Q: How does a binder grip a site where small, nonpolar side chains and exposed backbone lie beside charged groups? The target is the histone acetyltransferase Rv0428c-like SH3 domain-containing protein from Actinomycetes, possibly just one domain of it. The binder is a nanobody, numbered sequentially.

Target: MNQALARLAGLPLGTRVVVRYRIPGGSTDALGELAARDALSCTVATRTGEVVVALADVQLAKEVPPPPPRRDRRII

Starting nanobody: QVQLVESGGGLVQPRGSLRLSCAASGFTMKNAFVSWYRQAPGKEREMVSTIIVLLGIGNYSDSVKGRFTISRDNAKNTVYLHMNSLKPEDTAVYYCNAELGRRNPWGQGTQVTVSS

Predicted complex (target, then binder):
């Protein structure tokens, strides 16, 4: 939808994002850093690797907050 | 070699208008995400507007929304920033940036000065 692509256009490279996109048989999310894009695709650097998403398949794009900081743990 | 050249900056009175141009060579602008940024002395560079050139889909920062319009002319390989209702706080060097996958060329910038 144009709203999802307008949201994506407003997110600078380096922003932590979720991009939901169409796949055969359904949809899935790419969660990570928005690492690259052009007029046809964007690349999300996820914890397990880079995911290239065609803009035509994008259903949702938004900034997500960084994960909460972990508590300090003491060694026994 | 990919290159962007900005033009159209200058001195303008408050509530005036300017059109900036960002012309590309060495690549087809239609394939890029193109953004305008600005940086005033002593301030961080900030995004002003971006466009997915192929689709004509754009976005604007809150500080310029309703006053600035981004557009493209694919035949001229050029993206424009139409600036209306200019204020002294819009005074800055304006930079054009293209995102072409892993390549992110920048222009050298064009000065916009809005007199107080």
């Amino acid at each position: 939808m144009n709203q999802a692509l307008a949201r994506l256009a407003g997110l600078p490279l380096g922003t932590r994002v979720v991009v939901r996109y169409r796949i055969p048989g359904g949809s899935t999310d790419a969660l990570g850093e928005l690492a690259a894009r052009d007029a046809l695709s964007c690349t999300v650097a996820t914890r397990t690797g880079e995911v290239v998403v065609a803009l035509a398949d994008v259903q949702l794009a938004k900034e997500v907050p960084p994960p909460p900081p972990r508590r300090d743990r003491r060694i026994i | 070699q990919v290159q962007l050249v900005e033009s159209g900056g200058g001195l303008v009175q408050p509530r005036g208008s300017l059109r900036l141009s960002c012309a590309a060579s060495g690549f087809t602008m239609k394939n890029a995400f193109v953004s305008w940024y600005r940086q005033a002395p002593g301030k961080e560079r900030e995004m002003v507007s971006t466009i997915i050139v192929l689709l004509g889909i754009g976005n604007y920062s809150d500080s310029v929304k309703g006053r600035f319009t981004i557009s493209r002319d694919n035949a001229k390989n050029t993206v424009y920033l139409h600036m209306n209702s200019l204020k002294p706080e819009d005074t800055a060097v304006y930079y054009c940036n293209a995102e072409l996958g892993r390549r992110n060329p920048w222009g050298q910038g064009t000065q916009v000065t809005v007199s107080s």

A: It has to cover nonpolar surface while giving any buried polar groups a partner. Every structure and binding outcome here is a computed prediction, not a measurement.

Q: The first step is p.Phe33Tyr/p.Gly58Gln/p.Gly101Thr. In the binder's CDR1 loop, Phe33 rests against target Ala9, Arg37, Asp38 and Leu55. Gly58 in CDR2 grazes target Ala6, and Gly101 in CDR3 shares a backbone hydrogen bond with target Arg37. Would binding differ from the start, our initial baseline?

A: Yes, it is predicted to be weaker. Tyr33 loses target Leu55, Gln58 still grazes Ala6, and Thr101 keeps the backbone bond while adding a hydrogen bond to Asp38. No single substitution can be blamed yet.

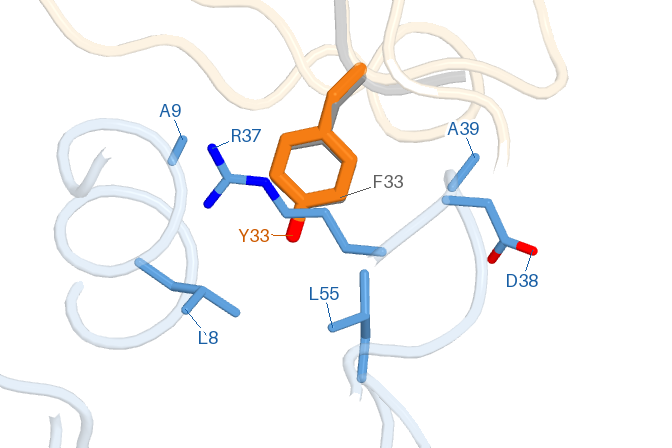
Close-up of p.Phe33Tyr, with the old side chain gray, the new one orange, and target residues including Ala9 and Leu55 blue. In every panel, a dashed line is a polar contact in that particular model; a bond that most other predictions lack is treated as absent in the text.

Q: True or false: p.Phe33Tyr alone, changing that same ring between target Ala9 and Leu55, strengthens binding.

A: False; predicted binding gets weaker. Tyr33 keeps target Ala9, Arg37 and Asp38 but again loses Leu55. Its hydroxyl may be costly to bury without a good partner.

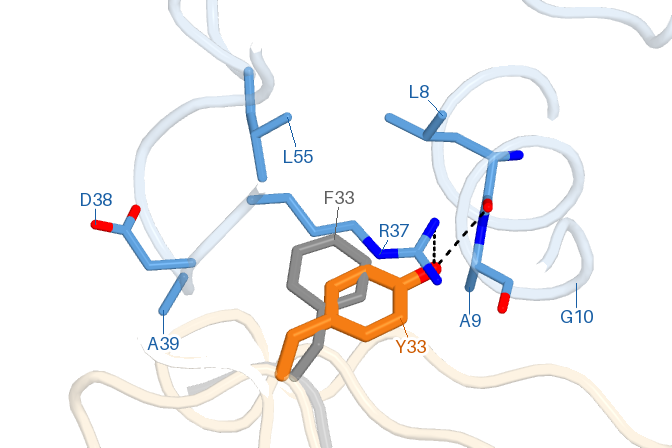
The p.Phe33Tyr substitution beside target Ala9, Arg37, Asp38 and Leu55.

Q: Asn59 in CDR2 hydrogen-bonds to the backbone of target Ala6 and lies against Ala9 and Gly10. Does p.Asn59Leu give the target a stronger partner?

A: No, a weaker one is predicted. Leu59 retains only target Ala9, and binder Ile57 also loses target Ala6. Leucine cannot replace the amide's hydrogen bond, which probably helps seat CDR2 on this helix.

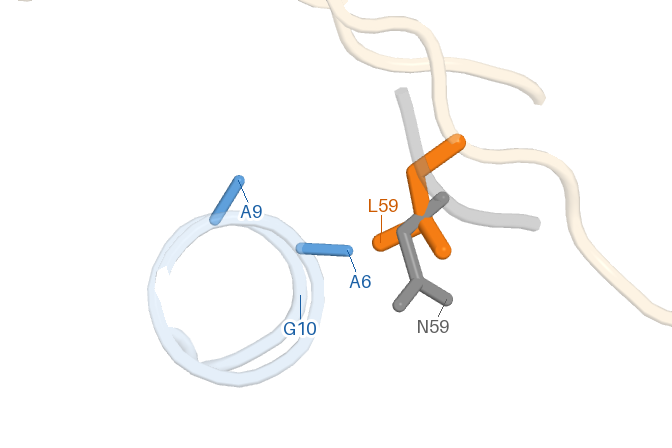
The p.Asn59Leu substitution beside target Ala6, Ala9 and Gly10.

Q: Binder Ala32 brushes target Ala39, and Asn104 in CDR3 brushes target Leu13. Does changing both along with the Phe33 ring, as p.Ala32Ser/p.Phe33Tyr/p.Asn104Ala, tend to improve or spoil binding?

A: It tends to spoil predicted binding. The nanobody cannot be placed reliably, so its contacts are unknown. Tyr33 is unfavorable alone, and the other substitutions do not rescue it.

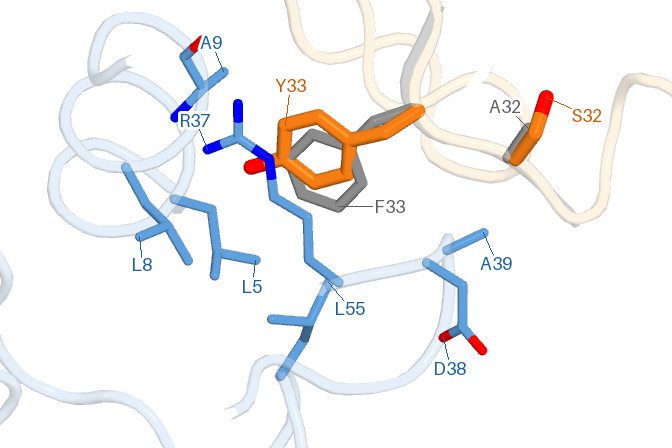
View of p.Ala32Ser/p.Phe33Tyr with target Ala9, Ala39 and Leu55.

Q: Arg102 in CDR3 forms a salt bridge with target Glu50. Is p.Phe33Tyr/p.Arg102Glu worth synthesizing for tighter binding?

A: No, it is expected to bind far worse, and no dependable arrangement emerges. Glu102 plausibly repels target Glu50, compounding the tyrosine's cost.

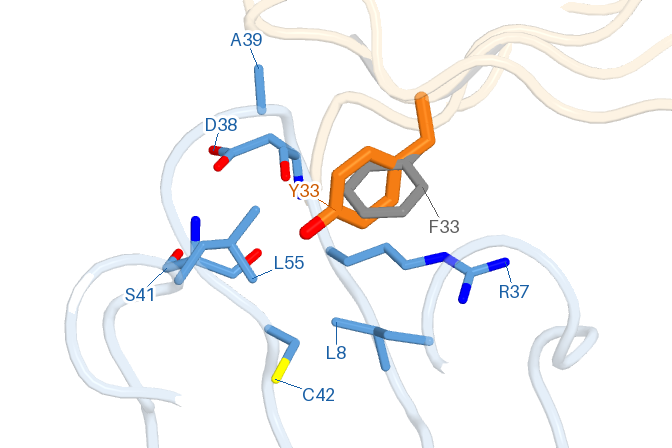
Overlay of p.Phe33Tyr on the baseline pose, near target Arg37, Asp38 and Leu55.

Q: Glu99 in CDR3 leans on target Leu13 and Arg37, forming a salt bridge with the latter. Should p.Glu99Leu be considered a gain-of-binding variant?

A: No, predicted binding falls sharply, leaving the binder's position uncertain. Leucine offers nonpolar contact but no charge, which suggests that pairing with target Arg37 matters greatly.

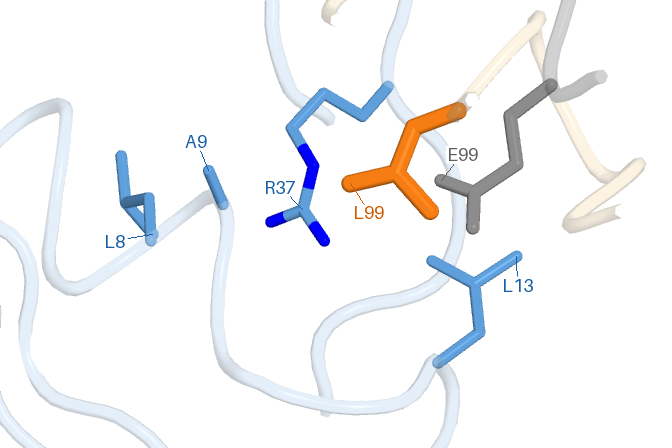
The p.Glu99Leu substitution beside target Leu13 and Arg37.

Q: Would p.Phe33Asp/p.Arg102Tyr, replacing both the ring against target Leu55 and the bridge to target Glu50, change binding?

A: Yes, it is predicted to be much weaker, with no trustworthy placement. Putting a carboxylate in the ring's largely nonpolar seat is a likely cause, though this step does not separate the substitutions.

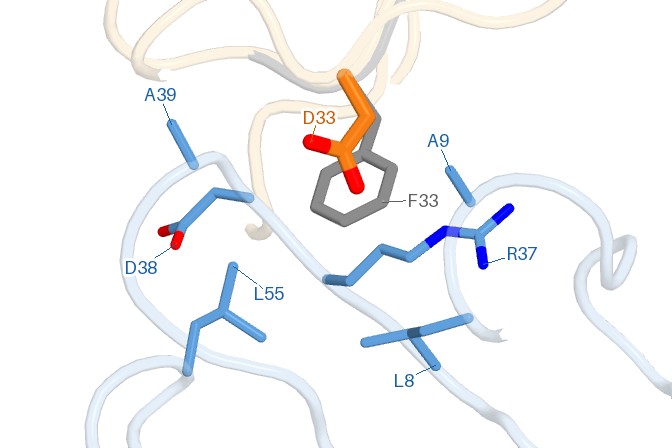
Overlay of p.Phe33Asp on the baseline pose, near target Leu8, Asp38 and Leu55.

Q: In CDR2, Ile52 touches target Leu5, Ala9, Ala39 and Leu55, while Ile57 touches target Asn2, Leu5 and Ala6. True or false: p.Phe33Tyr/p.Ile52Thr/p.Ile57Val strengthens binding.

A: False; modelled binding weakens. Thr52 makes no lasting contact and Val57 merely skims target Met1. Tyr33 does reach target Leu55 here, while binder Val53 picks up target Ala39 and binder Leu54 gains target Leu55 and Ala56. That repacking apparently cannot offset the tyrosine and the smaller side chains together.

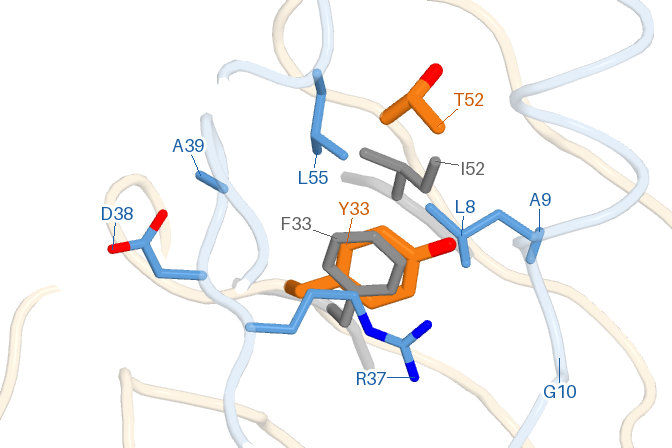
View of p.Phe33Tyr/p.Ile52Thr with target Ala9, Ala39 and Leu55.

Q: Asn31 in CDR1 bonds backbone to backbone with target Ala39, and binder Arg102 pairs with target Glu50. Does p.Asn31Gly/p.Arg102Tyr make a stronger partner?

A: Yes, a stronger one is predicted, and it becomes the baseline. Gly31 keeps the backbone bond. Tyr102 hydrogen-bonds to target Glu50 and covers Ala35 and Ala36, while binder Thr50 gains a hydrogen bond to target Ala9's backbone. Tyrosine may suit this strand by combining a flat ring with a polar tip, but either substitution could contribute.

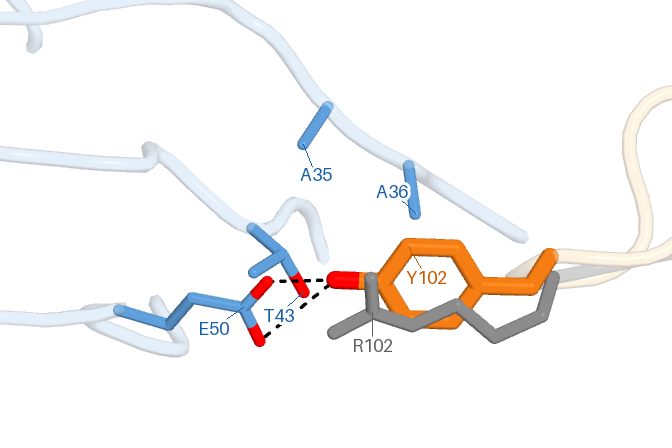
The p.Arg102Tyr substitution beside target Ala35, Ala36 and Glu50.

Q: Binder Gly58 only grazes target Ala6. Does p.Gly58Thr tend to improve or spoil binding?

A: It tends to improve predicted binding and joins the baseline. Thr58 still only grazes target Ala6, and binder Phe33 loses a contact with target Ala39, so the contacts do not explain the gain.

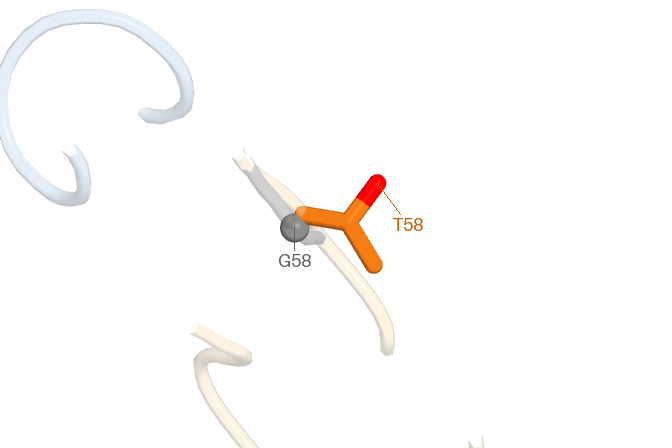
Close-up of p.Gly58Thr, with no target residue near enough to draw.

Q: Binder Asn59 holds target Ala6's backbone, while Leu100 in CDR3 skims target Arg37 and Asp38. Is p.Asn59Val/p.Leu100Tyr worth making for tighter binding?

A: No, it is expected to bind far worse. Val59 touches only target Ala6, without the hydrogen bond, and Tyr100 remains peripheral. The binder's framework Met47 loses target Gly10 and Pro12, and its Thr50 loses the bond to target Ala9. Binder Phe33 and Leu54 gain target Ala39 and Leu40, respectively. As with Leu59, the hold on the helix seems to loosen, though Tyr100 may share responsibility.

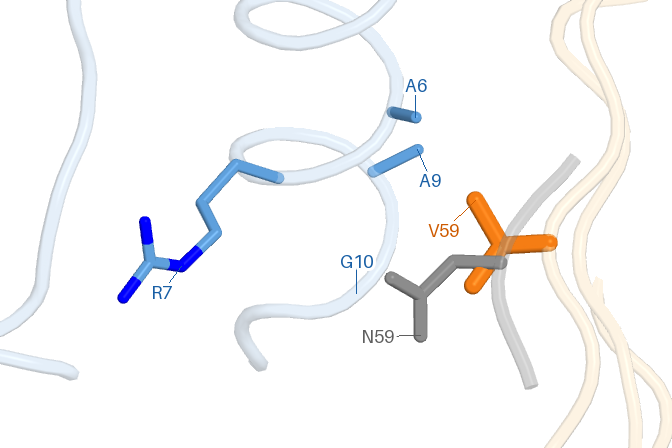
The p.Asn59Val substitution beside target Ala6, Ala9 and Gly10.

Q: Binder Phe33 now nestles among target Leu8, Ala9, Arg37, Asp38 and Leu55. Is p.Phe33Pro a gain-of-binding variant?

A: No, a large loss is predicted, with no reliable docking. Proline probably leaves the ring's space unfilled and may distort the backbone.

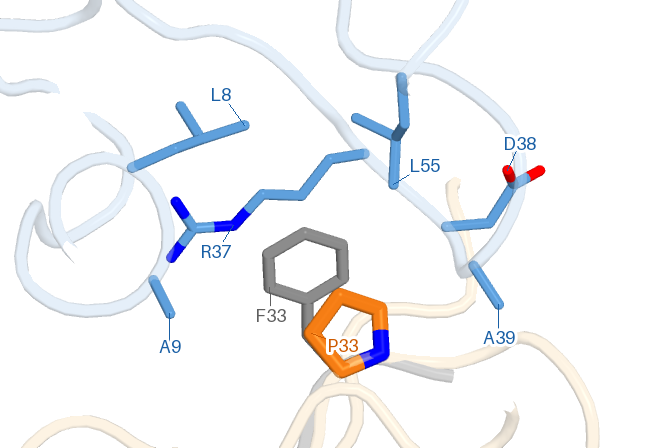
Overlay of p.Phe33Pro on the baseline pose, near target Leu8, Ala9 and Leu55.

Q: Binder Thr28 has no stable contact, Gly31 bonds to target Ala39, and Phe33 fills that same seat. Would p.Thr28Ala/p.Gly31Arg/p.Phe33Trp bind any differently?

A: Yes, more strongly in the prediction, and all three enter the baseline. Ala28 stays uninvolved and Arg31 keeps the backbone bond. Trp33 preserves the ring's contacts and adds a hydrogen bond to target Asp38's backbone. Binder Ile52 loses target Ala39 and Leu55, and binder Glu99 keeps its bridge to target Arg37 but loses the packing. The indole may offer a better-placed donor than tyrosine does, although this step does not isolate it.

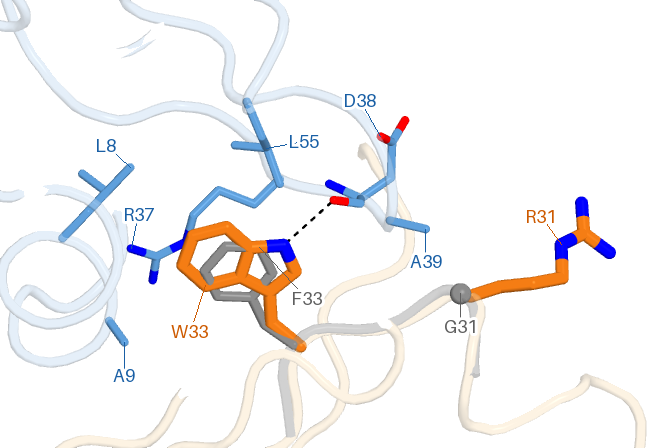
View of p.Gly31Arg/p.Phe33Trp with target Asp38, Ala39 and Leu55.

Q: Binder Ile57 lines the target helix at Asn2, Leu5 and Ala6, binder Glu99 bridges to target Arg37, and binder Asn104 brushes target Leu13. True or false: p.Ile57Leu/p.Glu99Tyr/p.Asn104Asp strengthens binding.

A: False; predicted binding is far weaker, and the geometry is too uncertain to read. Given p.Glu99Leu, the missing salt bridge is the leading suspect.

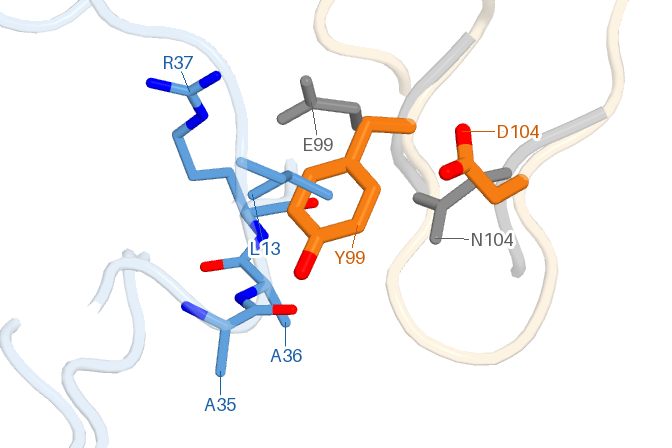
Overlay of p.Glu99Tyr/p.Asn104Asp on the baseline pose, near target Leu13 and Arg37.

Q: Binder Ala28 makes no lasting contact. Does the reversal p.Ala28Thr give a stronger partner?

A: No, a roughly equivalent one is predicted, so Ala28 stays. Thr28 is equally uninvolved, which probably explains the tie.

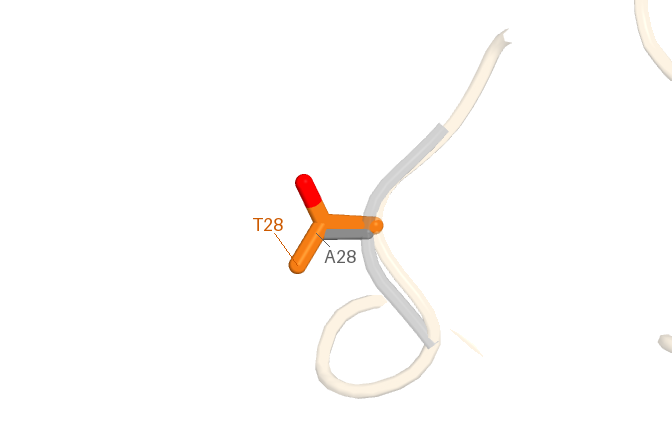
Close-up of p.Ala28Thr, with no target residue near enough to draw.

Q: Binder Arg31 meets target Ala39 through its backbone. Does p.Arg31Gly improve or spoil binding?

A: It seems to do neither in the prediction, so Arg31 stays. Gly31 makes the same bond, which needs no side chain. Together, the two reversals point to Trp33 as the likely source of the earlier gain.

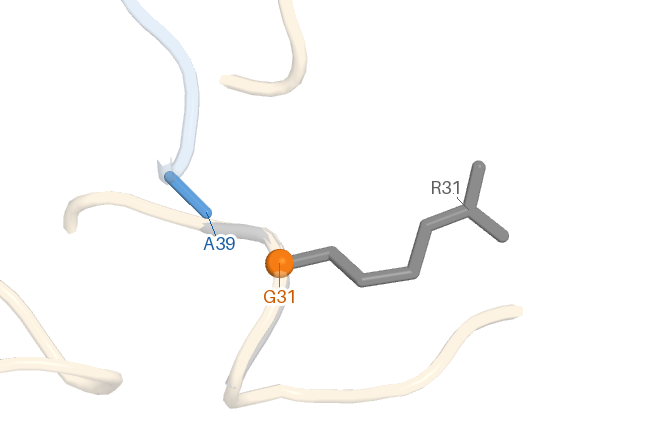
The p.Arg31Gly substitution beside target Ala39.

Q: Thr50 in CDR2 rests on target Ala9 and hydrogen-bonds to its backbone. Is p.Thr50Asp worth synthesizing?

A: No, it is expected to bind far worse. The nanobody adopts a different pose, with Asp50 forming a salt bridge to target Lys62. A charge is probably poorly tolerated against target Ala9.

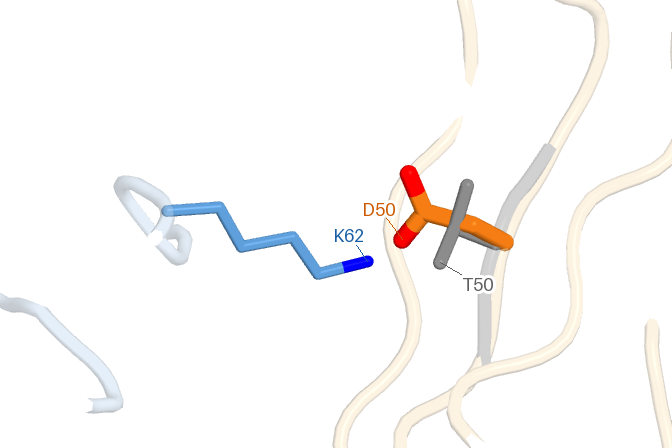
The p.Thr50Asp substitution near target Lys62, with the baseline binder overlaid on the variant's pose.

Q: Which design comes out best overall?

A: The one carrying p.Thr28Ala/p.Asn31Arg/p.Phe33Trp/p.Gly58Thr/p.Arg102Tyr. It is predicted to bind far better than the start, with a confidently modelled interface.

Final nanobody: QVQLVESGGGLVQPRGSLRLSCAASGFAMKRAWVSWYRQAPGKEREMVSTIIVLLGITNYSDSVKGRFTISRDNAKNTVYLHMNSLKPEDTAVYYCNAELGYRNPWGQGTQVTVSS

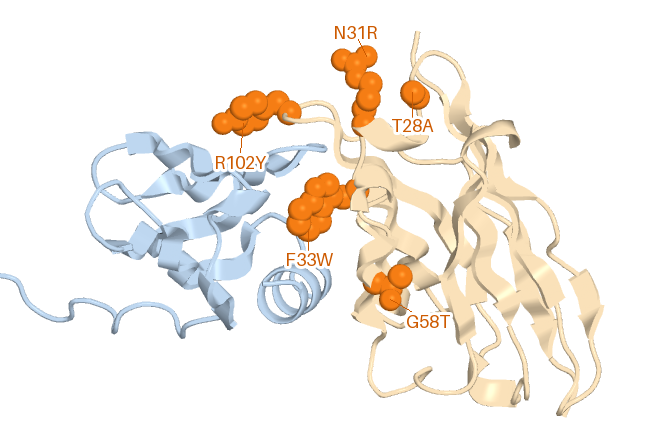
The whole final complex, with the target pale blue, the binder pale orange and side chains that differ from the start as orange spheres.

Q: What does this target want from a binder?

A: The predictions favor a large aromatic at binder position 33, preferably tryptophan bonding to target Asp38's backbone, and glutamate at 99 to pair with target Arg37. Along the target's first helix, they favor neutral hydrogen bonding from binder Thr50 and Asn59, alongside nonpolar Met47, Ile52 and Ile57. Binder positions 31 and 101 contribute backbone bonds. Tyrosine at 102 appears suitable, though never tried alone, and threonine at 58 helps for unclear reasons.

They disfavor tyrosine, proline and probably aspartate at 33, aspartate at 50, and nonpolar replacements at 59 or 99. Shrinking the two isoleucines also looks risky, although that evidence comes only from a combined step.